Designing a nanobody against an RsbRD N-terminal domain

The site in question poses a mixed chemical problem. Its helices and loops present aromatic and oily side chains among acidic and basic ones, so a binder must cover nonpolar surface while accommodating the charges nearby. The target is an RsbT co-antagonist protein RsbRD N-terminal domain-containing protein from Archangiaceae, possibly just one domain of it.

Target sequence: MGMLGHTDIQTTMGLSQLIERHRQEVIVRWKEMVRTLSDARHLSEESLENHVPDLLDWLVVRLRDRDAADVYGSQMLSRVHAFQRVGDDFDLVEVLAELAVLRDVLLGVWAEQPGEASPAEVIQLNRDLDDVVAVCTTEFARQILAKYGAPREATQAMGP

The binder is a nanobody of 121 residues.

Starting sequence: EVQLVESGGGLVQPGGSLRLSCAASGRTDDIRIVGWFRQAPGKGRELVASIDIETGDTYYPDSVEGRFTISRDNAKRMVYLQMNSLRAEDTAVYYCAALVVYEDSGPELYWGQGTQVTVSS

Predicted starting complex, target first:
């Protein structure tokens, strides 16, 4: 009984397959941690999730086939998510925290499966997540400025 | 598979208005979000509006807020972009895009062919 047969039979999963296998676990763990944020505490399940499950699925497709999954899908999902969080009364720290939690959960799932997914795939996931963070936080900040940073030019401040 | 056809583009003077239409056909039941992107020469595509098909929730970047309005008619499978107070910098090809989420295969983004909008004196 050689160890060769056991080791050679095991399939090595790519990162996209690993995340897909654990998709529901990722979403559940993410929601549990985000619920600790004060403005997330009373959101419905649908409002809490918002577009994060779709964004996760888009990240998975990008890992699998970068030509098939264009960047515009993730940009749209990121901007819509950020806009909704303004309506949910999140502050910027909470938006950053929920995205950091998503990264932490994904890296945790990978770390719990030693030998799966290459370091190069994990580096690429982190780059894609960095792009999501950049788009979300930039859009959130722009929306906050549009709502609360009333025009500083005198002419627009001259109401009736 | 989803097919999208834009219409309503054209030439307009600064300060003018246009209404773009996006007609969806095919397997439209799984469309989650419809967005409008624009692409000026030499630039990437920029999202300028989107609408959640089920909830009606809308999104606009600050560059078009208050000037552009997206709306839907789910019965006709149409999405509209009303563009008011148009400026020279709004000149671009405008694309309708639909984010579709299939239960078993994950999300896809479908694109229309684009319609030219030109804002010129």
């Amino acid at each position: 009984m050689g160890m060769l047969g056991h080791t050679d039979i095991q399939t090595t999963m790519g990162l996209s397959q690993l995340i897909e296998r654990h998709r529901q676990e990722v979403i559940v763990r993410w929601k549990e941690m985000v619920r600790t944020l004060s403005d997330a505490r009373h959101l419905s399940e649908e409002s809490l999730e918002n577009h994060v499950p779709d964004l996760l699925d888009w990240l998975v497709v990008r890992l699998r086939d970068r030509d098939a999954a264009d960047v515009y899908g993730s940009q749209m999902l990121s901007r819509v998510h950020a806009f909704q969080r303004v309506g949910d009364d999140f502050d910027l720290v909470e938006v950053l925290a929920e995205l950091a939690v998503l990264r932490d959960v994904l890296l945790g799932v990978w770390a719990e499966q030693p030998g799966e997914a290459s370091p190069a795939e994990v580096i690429q996931l982190n780059r894609d997540l960095d792009d999501v963070v950049a788009v979300c936080t930039t859009e959130f900040a722009r929306q906050i400025l549009a709502k609360y940073g009333a025009p500083r030019e005198a002419t627009q401040a001259m109401g009736p | 598979e989803v097919q999208l056809v834009e219409s309503g583009g054209g030439l307009v003077q600064p300060g003018g208005s246009l209404r773009l239409s996006c007609a969806a056909s095919g397997r439209t039941d799984d469309i989650r979000i419809v967005g409008w992107f624009r692409q000026a020469p030499g630039k990437g595509r920029e999202l300028v509006a989107s609408i959640d098909i089920e909830t009606g929730d809308t999104y606009y970047p600050d560059s078009v807020e208050g000037r552009f309005t997206i709306s839907r008619d789910n019965a006709k499978r149409m999405v509209y972009l009303q563009m008011n107070s148009l400026r020279a910098e709004d000149t671009a090809v405008y694309y309708c895009a639909a984010l579709v989420v299939y239960e078993d295969s994950g999300p896809e983004l479908y694109w229309g062919q684009g319609t030219q909008v030109t804002v010129s004196s």

Every structure and binding effect described here is computed, and none is measured. Residues are numbered sequentially along each chain, without an antibody numbering scheme. Each trial mutates the best design so far, called the reference, and is compared with it. The starting design is the first reference.

Trial 1. With G35→V, is the binder predicted to become less sticky toward the target? Result: Yes, far less sticky. Binder G35, in CDR1, only grazes target M76, and the valine variant has no reliable modelled placement. Glycine has no side chain, so a branched replacement may crowd this spot or disturb the binder's own fold.

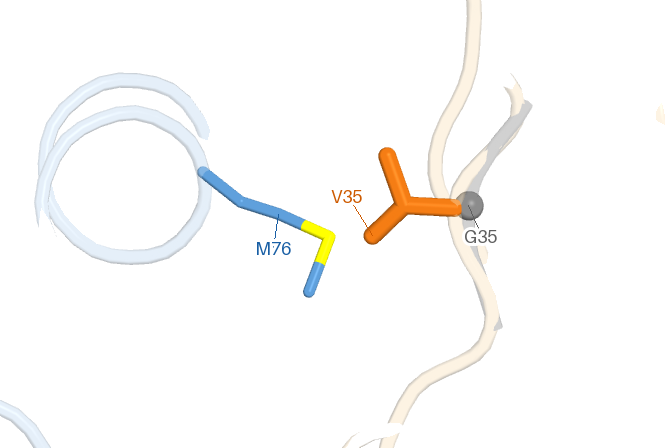
G35→V near target M76, with the variant laid onto the earlier pose; close-ups show old side chains in gray, new ones in orange and target residues in blue. Dashes in these pictures mark polar contacts in a single prediction; the text counts only contacts that most of the models share.

Trial 2. Does L99→R strengthen predicted binding? Result: No, it gets much weaker. Binder L99, in CDR3, rests against target W58, M76 and L77. With arginine, the complex cannot be placed with confidence. The likely difficulty is putting a charge on an oily patch that offers little to replace its surrounding water.

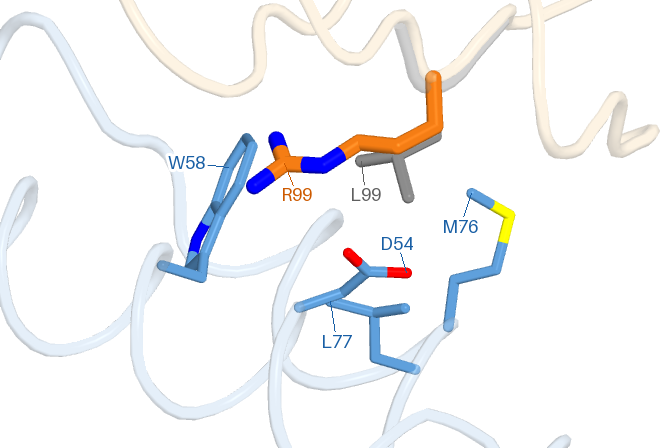
L99→R, overlaid on the earlier pose, with target D54, W58, M76 and L77.

Trial 3. Is L109→D a predicted improvement over the reference? Result: No, it is a large step backward. Binder L109, also in CDR3, lies against the rings of target W58 and Y72, whereas the aspartate variant finds no dependable binding position. A short, charged side chain is probably a poor cover for these aromatic surfaces.

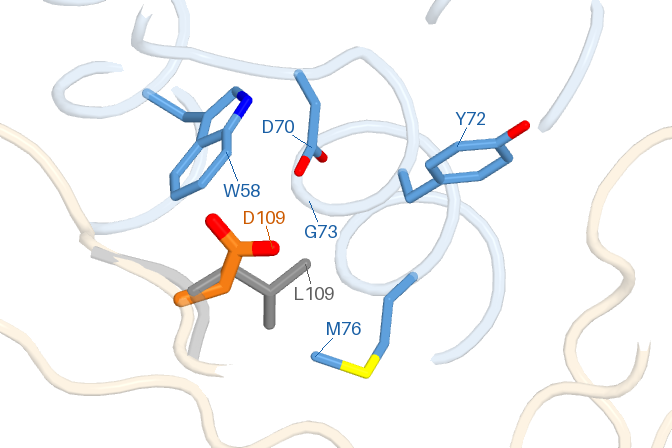
L109→D, overlaid on the earlier pose, with target W58, D70, Y72, G73 and M76.

Trial 4. Should L109→P be considered a downgrade in predicted binding? Result: Yes, a large one. The leucine that meets target W58 and Y72 is again removed, and the binder's placement is again uncertain. Proline is largely nonpolar, but it has less reach and restricts the backbone, so shape probably matters here as well as oiliness.

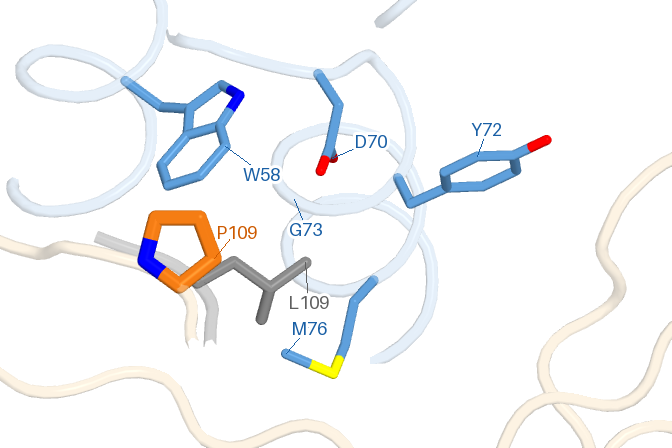
L109→P, overlaid on the earlier pose, with target W58, D70, Y72, G73 and M76.

Trial 5. Does Y59→H make the binder less sticky in the prediction? Result: Yes, much less. Binder Y59, in CDR2, contacts target R79, V80, F83 and E139, and hydrogen-bonds to E139. Histidine yields no trustworthy model of the complex. Its smaller, more polar ring may be unable to cover the patch and reach the acid together.

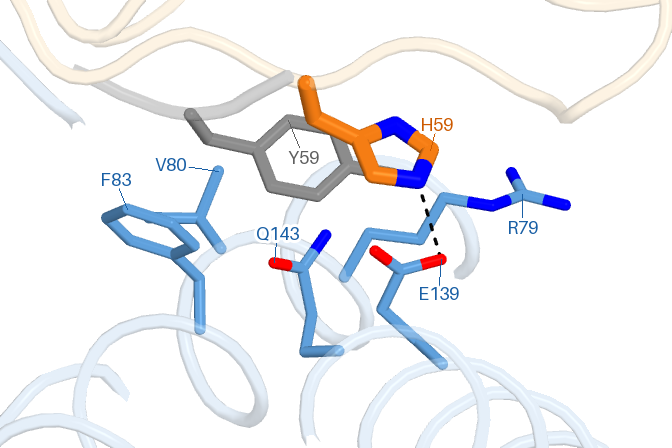
Y59→H with target R79, V80, F83, E139 and Q143.

Trial 6. Is Y102→E expected to strengthen binding? Result: Yes, it strengthens predicted binding, and the variant becomes the reference. Neither tyrosine nor glutamate at this CDR3 position touches the target consistently, so the contacts do not explain the gain.

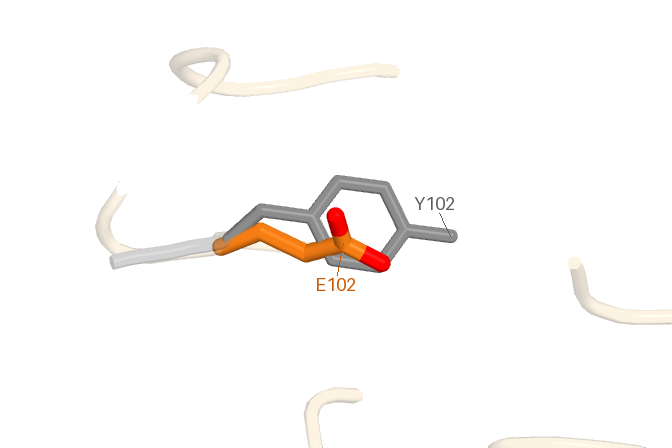
Y102→E, with no target residue close enough to be drawn.

Trial 7. Is I33→L together with L99→T a predicted improvement? Result: No, it is a big step backward. In the current reference, binder I33 in CDR1 touches target H51 and M76, while binder L99 meets target W58 and L77. The double variant has no well-defined placement. Threonine may be too small and polar for the oily patch, but the effects of the two mutations cannot be separated.

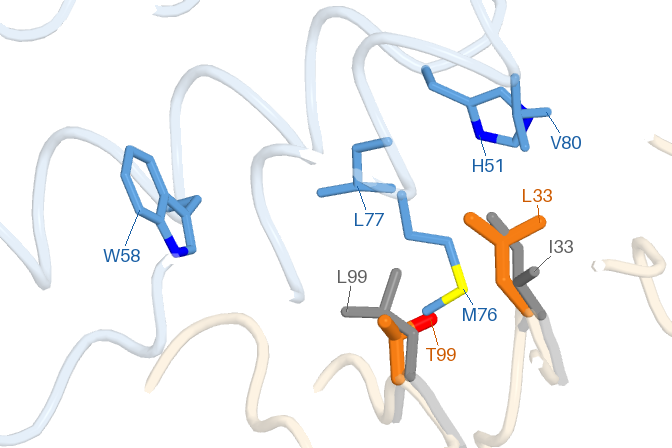
I33→L and L99→T with target H51, W58, M76, L77 and V80.

Trial 8. Should I33→V with Y59→S count as a predicted downgrade? Result: Yes, a severe one. Binder V33 keeps target M76 but trades H51 for V80. Binder S59 still touches target R79 and hydrogen-bonds to E139, but loses V80 and F83. Hydrogen bonds from binder Y60 to target Q143 and binder W111 to target D70 also disappear. New contacts form with target H51, F83 and R142, apparently without compensating. Both side chains shrink, so either mutation could be responsible.

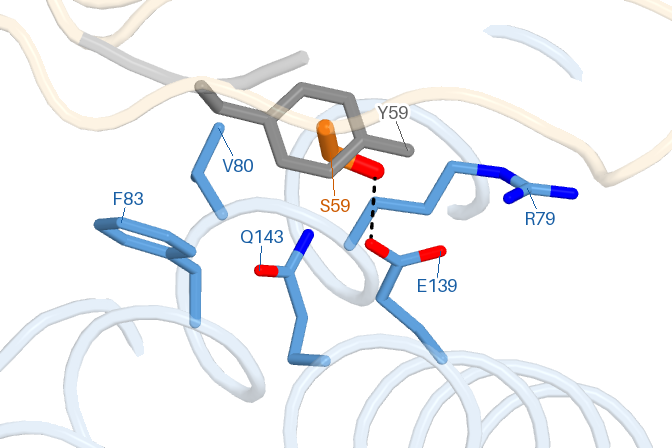
Y59→S with target R79, V80, F83, E139 and Q143.

Trial 9. With I33→Y and E108→R, is the binder predicted to become less sticky? Result: No, it becomes stickier, and both mutations enter the reference. Where binder I33 touches target H51 and M76, tyrosine also reaches D54 and L77 and hydrogen-bonds to H51 and D54. A ring tipped with a hydroxyl plausibly suits this border between oily and polar surface. In CDR3, binder E108 only brushes target W58, whereas R108 sits against target A68. Binder L99 also regains target M76, and new hydrogen bonds join the backbone of binder S105 to target R64 and the backbones of binder L109 and target A68. The credit belongs to the pair.

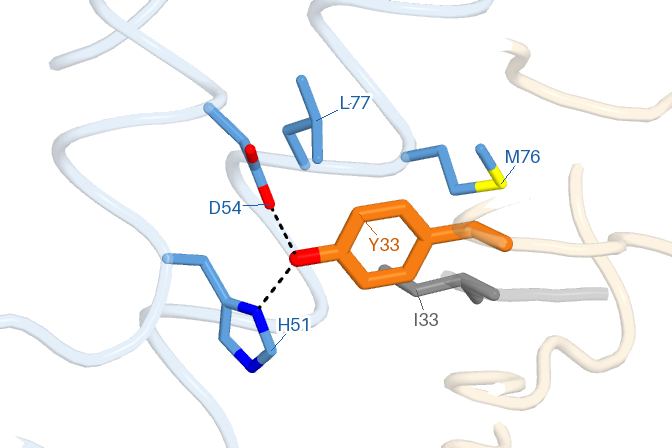
I33→Y with target H51, D54, M76 and L77.

Trial 10. Does P107→D strengthen modelled binding? Result: No, it weakens it greatly. Binder P107, in CDR3, nestles against target D57, W58 and V61. With aspartate, the binder adopts a different pose, in which this residue's backbone hydrogen-bonds to target R79 and R142. Losing a rigid, nonpolar ring and bringing an acid near target D57 could both disfavor the original arrangement.

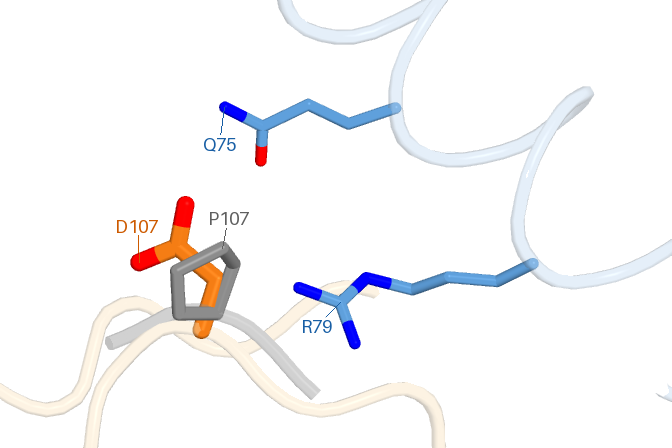
P107→D with target Q75 and R79, the old binder laid onto the new pose.

Trial 11. Is T58→Q a predicted improvement over the reference? Result: No, it is about on par, and the reference stays. At this CDR2 position, threonine and glutamine both only skim target F83. Exchanging one neutral, polar side chain for another at the fringe seems to matter little.

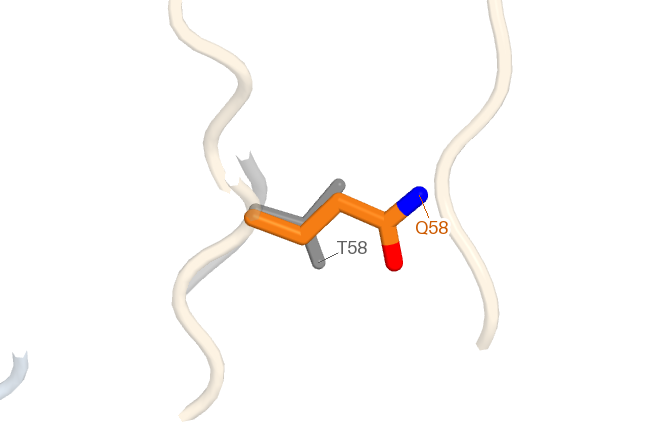
T58→Q, with no target residue near enough to appear.

Trial 12. Should Y59→L be regarded as a predicted downgrade? Result: Yes, a large one. Leucine retains target R79 and F83 but loses V80 and E139, including the hydrogen bond. Binder L47 parts from target M76, and the backbone hydrogen bonds from binder Y60 to target Q143 and binder S105 to target R64 are lost. Nonpolar character alone appears insufficient here.

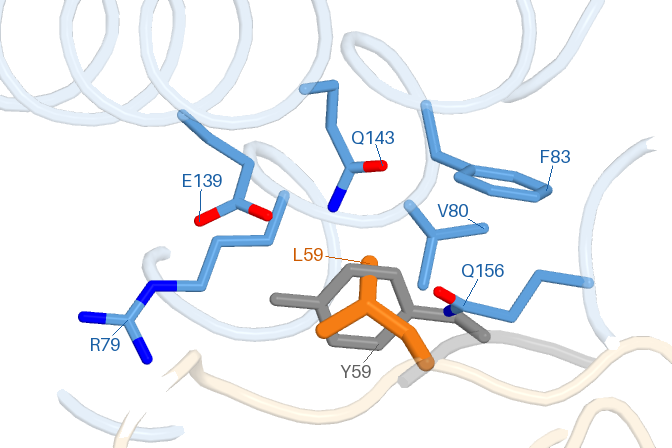
Y59→L with target R79, V80, F83, E139, Q143 and Q156.

Trial 13. Is Y59→N predicted to leave the binder less sticky? Result: Yes, far less. Asparagine hydrogen-bonds to the backbone of target R79 and touches F83, but gives up the tyrosine's contacts with V80 and E139. Binder S105 also loses its bond to target R64. A short polar group seems unable to span the same surface.

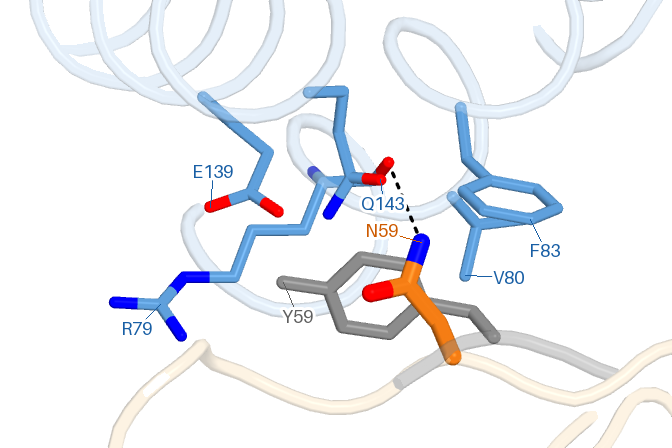
Y59→N with target R79, V80, F83, E139 and Q143.

Trial 14. Does Y59→R strengthen predicted binding? Result: No, it gets much weaker. Arginine could in principle pair with target E139, but it lies against F83 and Q143 instead, abandoning R79, V80 and E139. Binder Y33 loses target D54 and M76 while gaining V80, and new contacts with target Y72 and F83 do not rescue the design. Repulsion from target R79 may contribute.

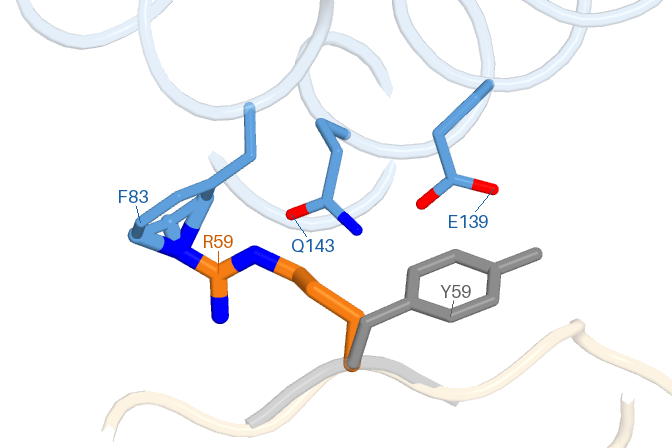
Y59→R with target F83, E139 and Q143, the old binder laid onto the new pose.

Trial 15. Is Y59→F an improvement in predicted binding? Result: No, it is a large step backward. Phenylalanine lacks only the hydroxyl and still touches target R79 and E139. Yet the hydrogen bond to E139 goes, along with contacts to V80 and F83 and the backbone bonds from binder Y60 and S105 to target Q143 and R64. Taken together, the substitutions here suggest that ring and hydroxyl work jointly, with the hydrogen bond holding the ring in place.

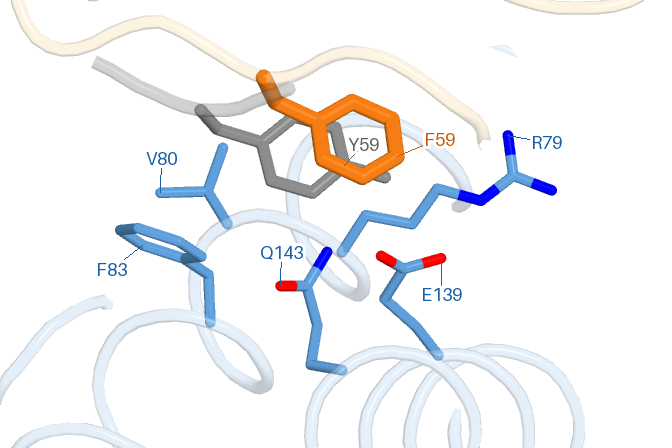
Y59→F with target R79, V80, F83, E139 and Q143.

Trial 16. Should D52→F with L109→Y be considered a predicted downgrade? Result: Yes, a steep one. In the reference, binder D52 in CDR2 makes only glancing contact with target H51. Binder L109 meets target W58 and Y72 and shares a backbone hydrogen bond with A68. The double variant cannot be positioned reliably. Either new ring might crowd the interface, and this trial cannot tell which.

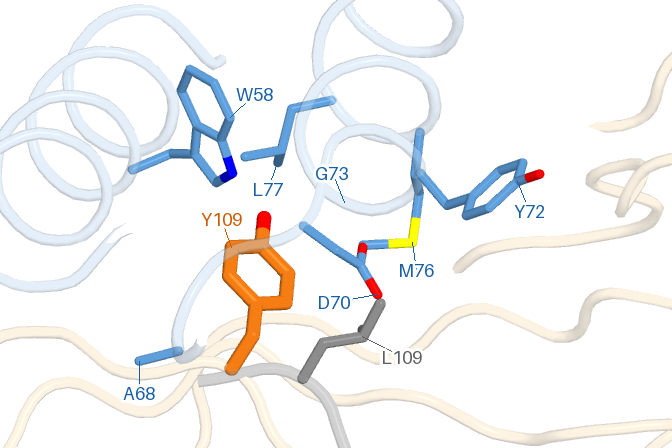
L109→Y with target W58, A68, D70, Y72, G73, M76 and L77.

Trial 17. With D52→K, does the binder become less sticky in the model? Result: No, it becomes stickier, and the mutation is carried into the reference. Binder D52 hardly engages target H51, whereas lysine forms a salt bridge with target D54. The gain plausibly comes from replacing a like charge with a longer, oppositely charged side chain that can reach the acid.

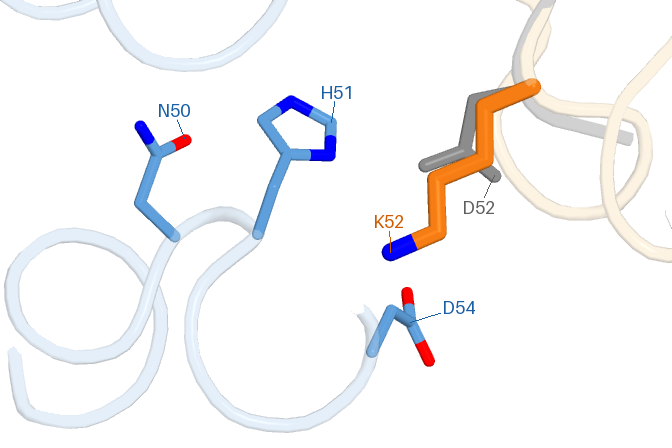
D52→K with target N50, H51 and D54.

Trial 18. Is Y33→E expected to strengthen binding? Result: No, predicted binding gets weaker, so tyrosine stays. Glutamate keeps a hydrogen bond to target H51 but loses the tyrosine's contacts with D54, M76 and L77. Binder K52 loses its salt bridge to target D54 and touches H51 instead. Binder S50 and L99 part from target M76 and L77 respectively, although binder F37 gains M76. An acid probably fits poorly between another acid and an oily patch.

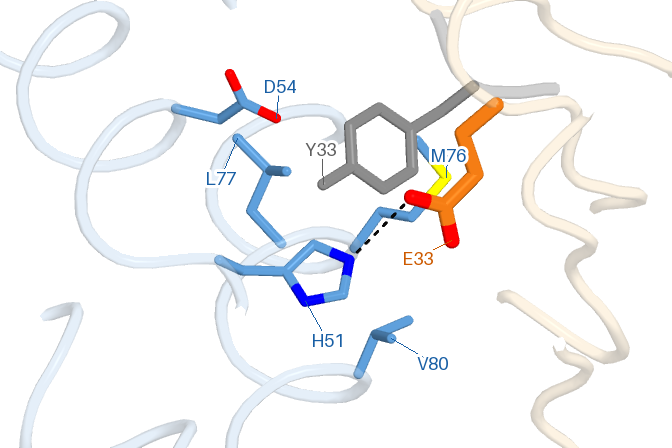
Y33→E with target H51, D54, M76, L77 and V80.

The best design overall is the reference from trial 17, carrying I33→Y, D52→K, Y102→E and E108→R. Its predicted binding is far better than that of the starting design, and its interface is modelled with confidence.

Final sequence: EVQLVESGGGLVQPGGSLRLSCAASGRTDDIRYVGWFRQAPGKGRELVASIKIETGDTYYPDSVEGRFTISRDNAKRMVYLQMNSLRAEDTAVYYCAALVVEEDSGPRLYWGQGTQVTVSS

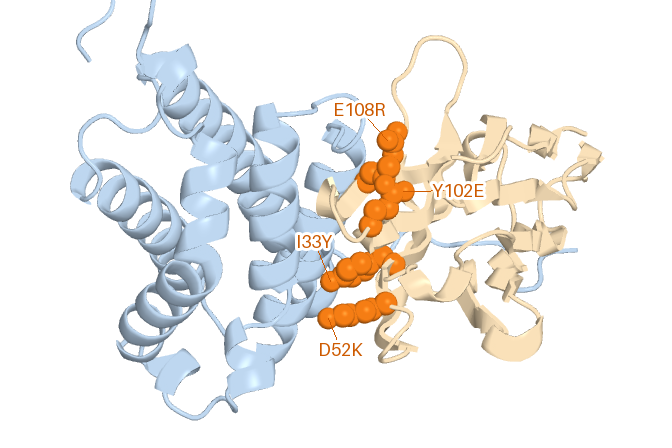
The whole final complex, with the target in pale blue, the binder in pale orange and side chains that differ from the start as orange spheres.

What does this target want from a binder? The predictions favor a closely fitted nonpolar center. Binder L99, P107 and L109 surround target W58 and reach neighboring V61, Y72, M76 and L77. The framework contributes too, with binder F37, R45 and W111 against target Y72 and binder L47 against target M76 and R79.

Where oily surface meets an acid, the predictions favor tyrosine. Binder Y59 covers target R79, V80 and F83 while hydrogen-bonding to E139, and no tested replacement comes close. Binder Y33 similarly links target M76 and L77 with H51 and D54. Positive charge suits the area around target D54, which forms salt bridges with binder R32 and K52. Binder E102 is favored for reasons the contacts leave open, while R108 is supported only in combination with Y33.

The predictions argue against a charge at binder position 99, an acid at 33, 107 or 109, proline at 109, valine in place of G35, and giving up either the ring or the hydroxyl of Y59.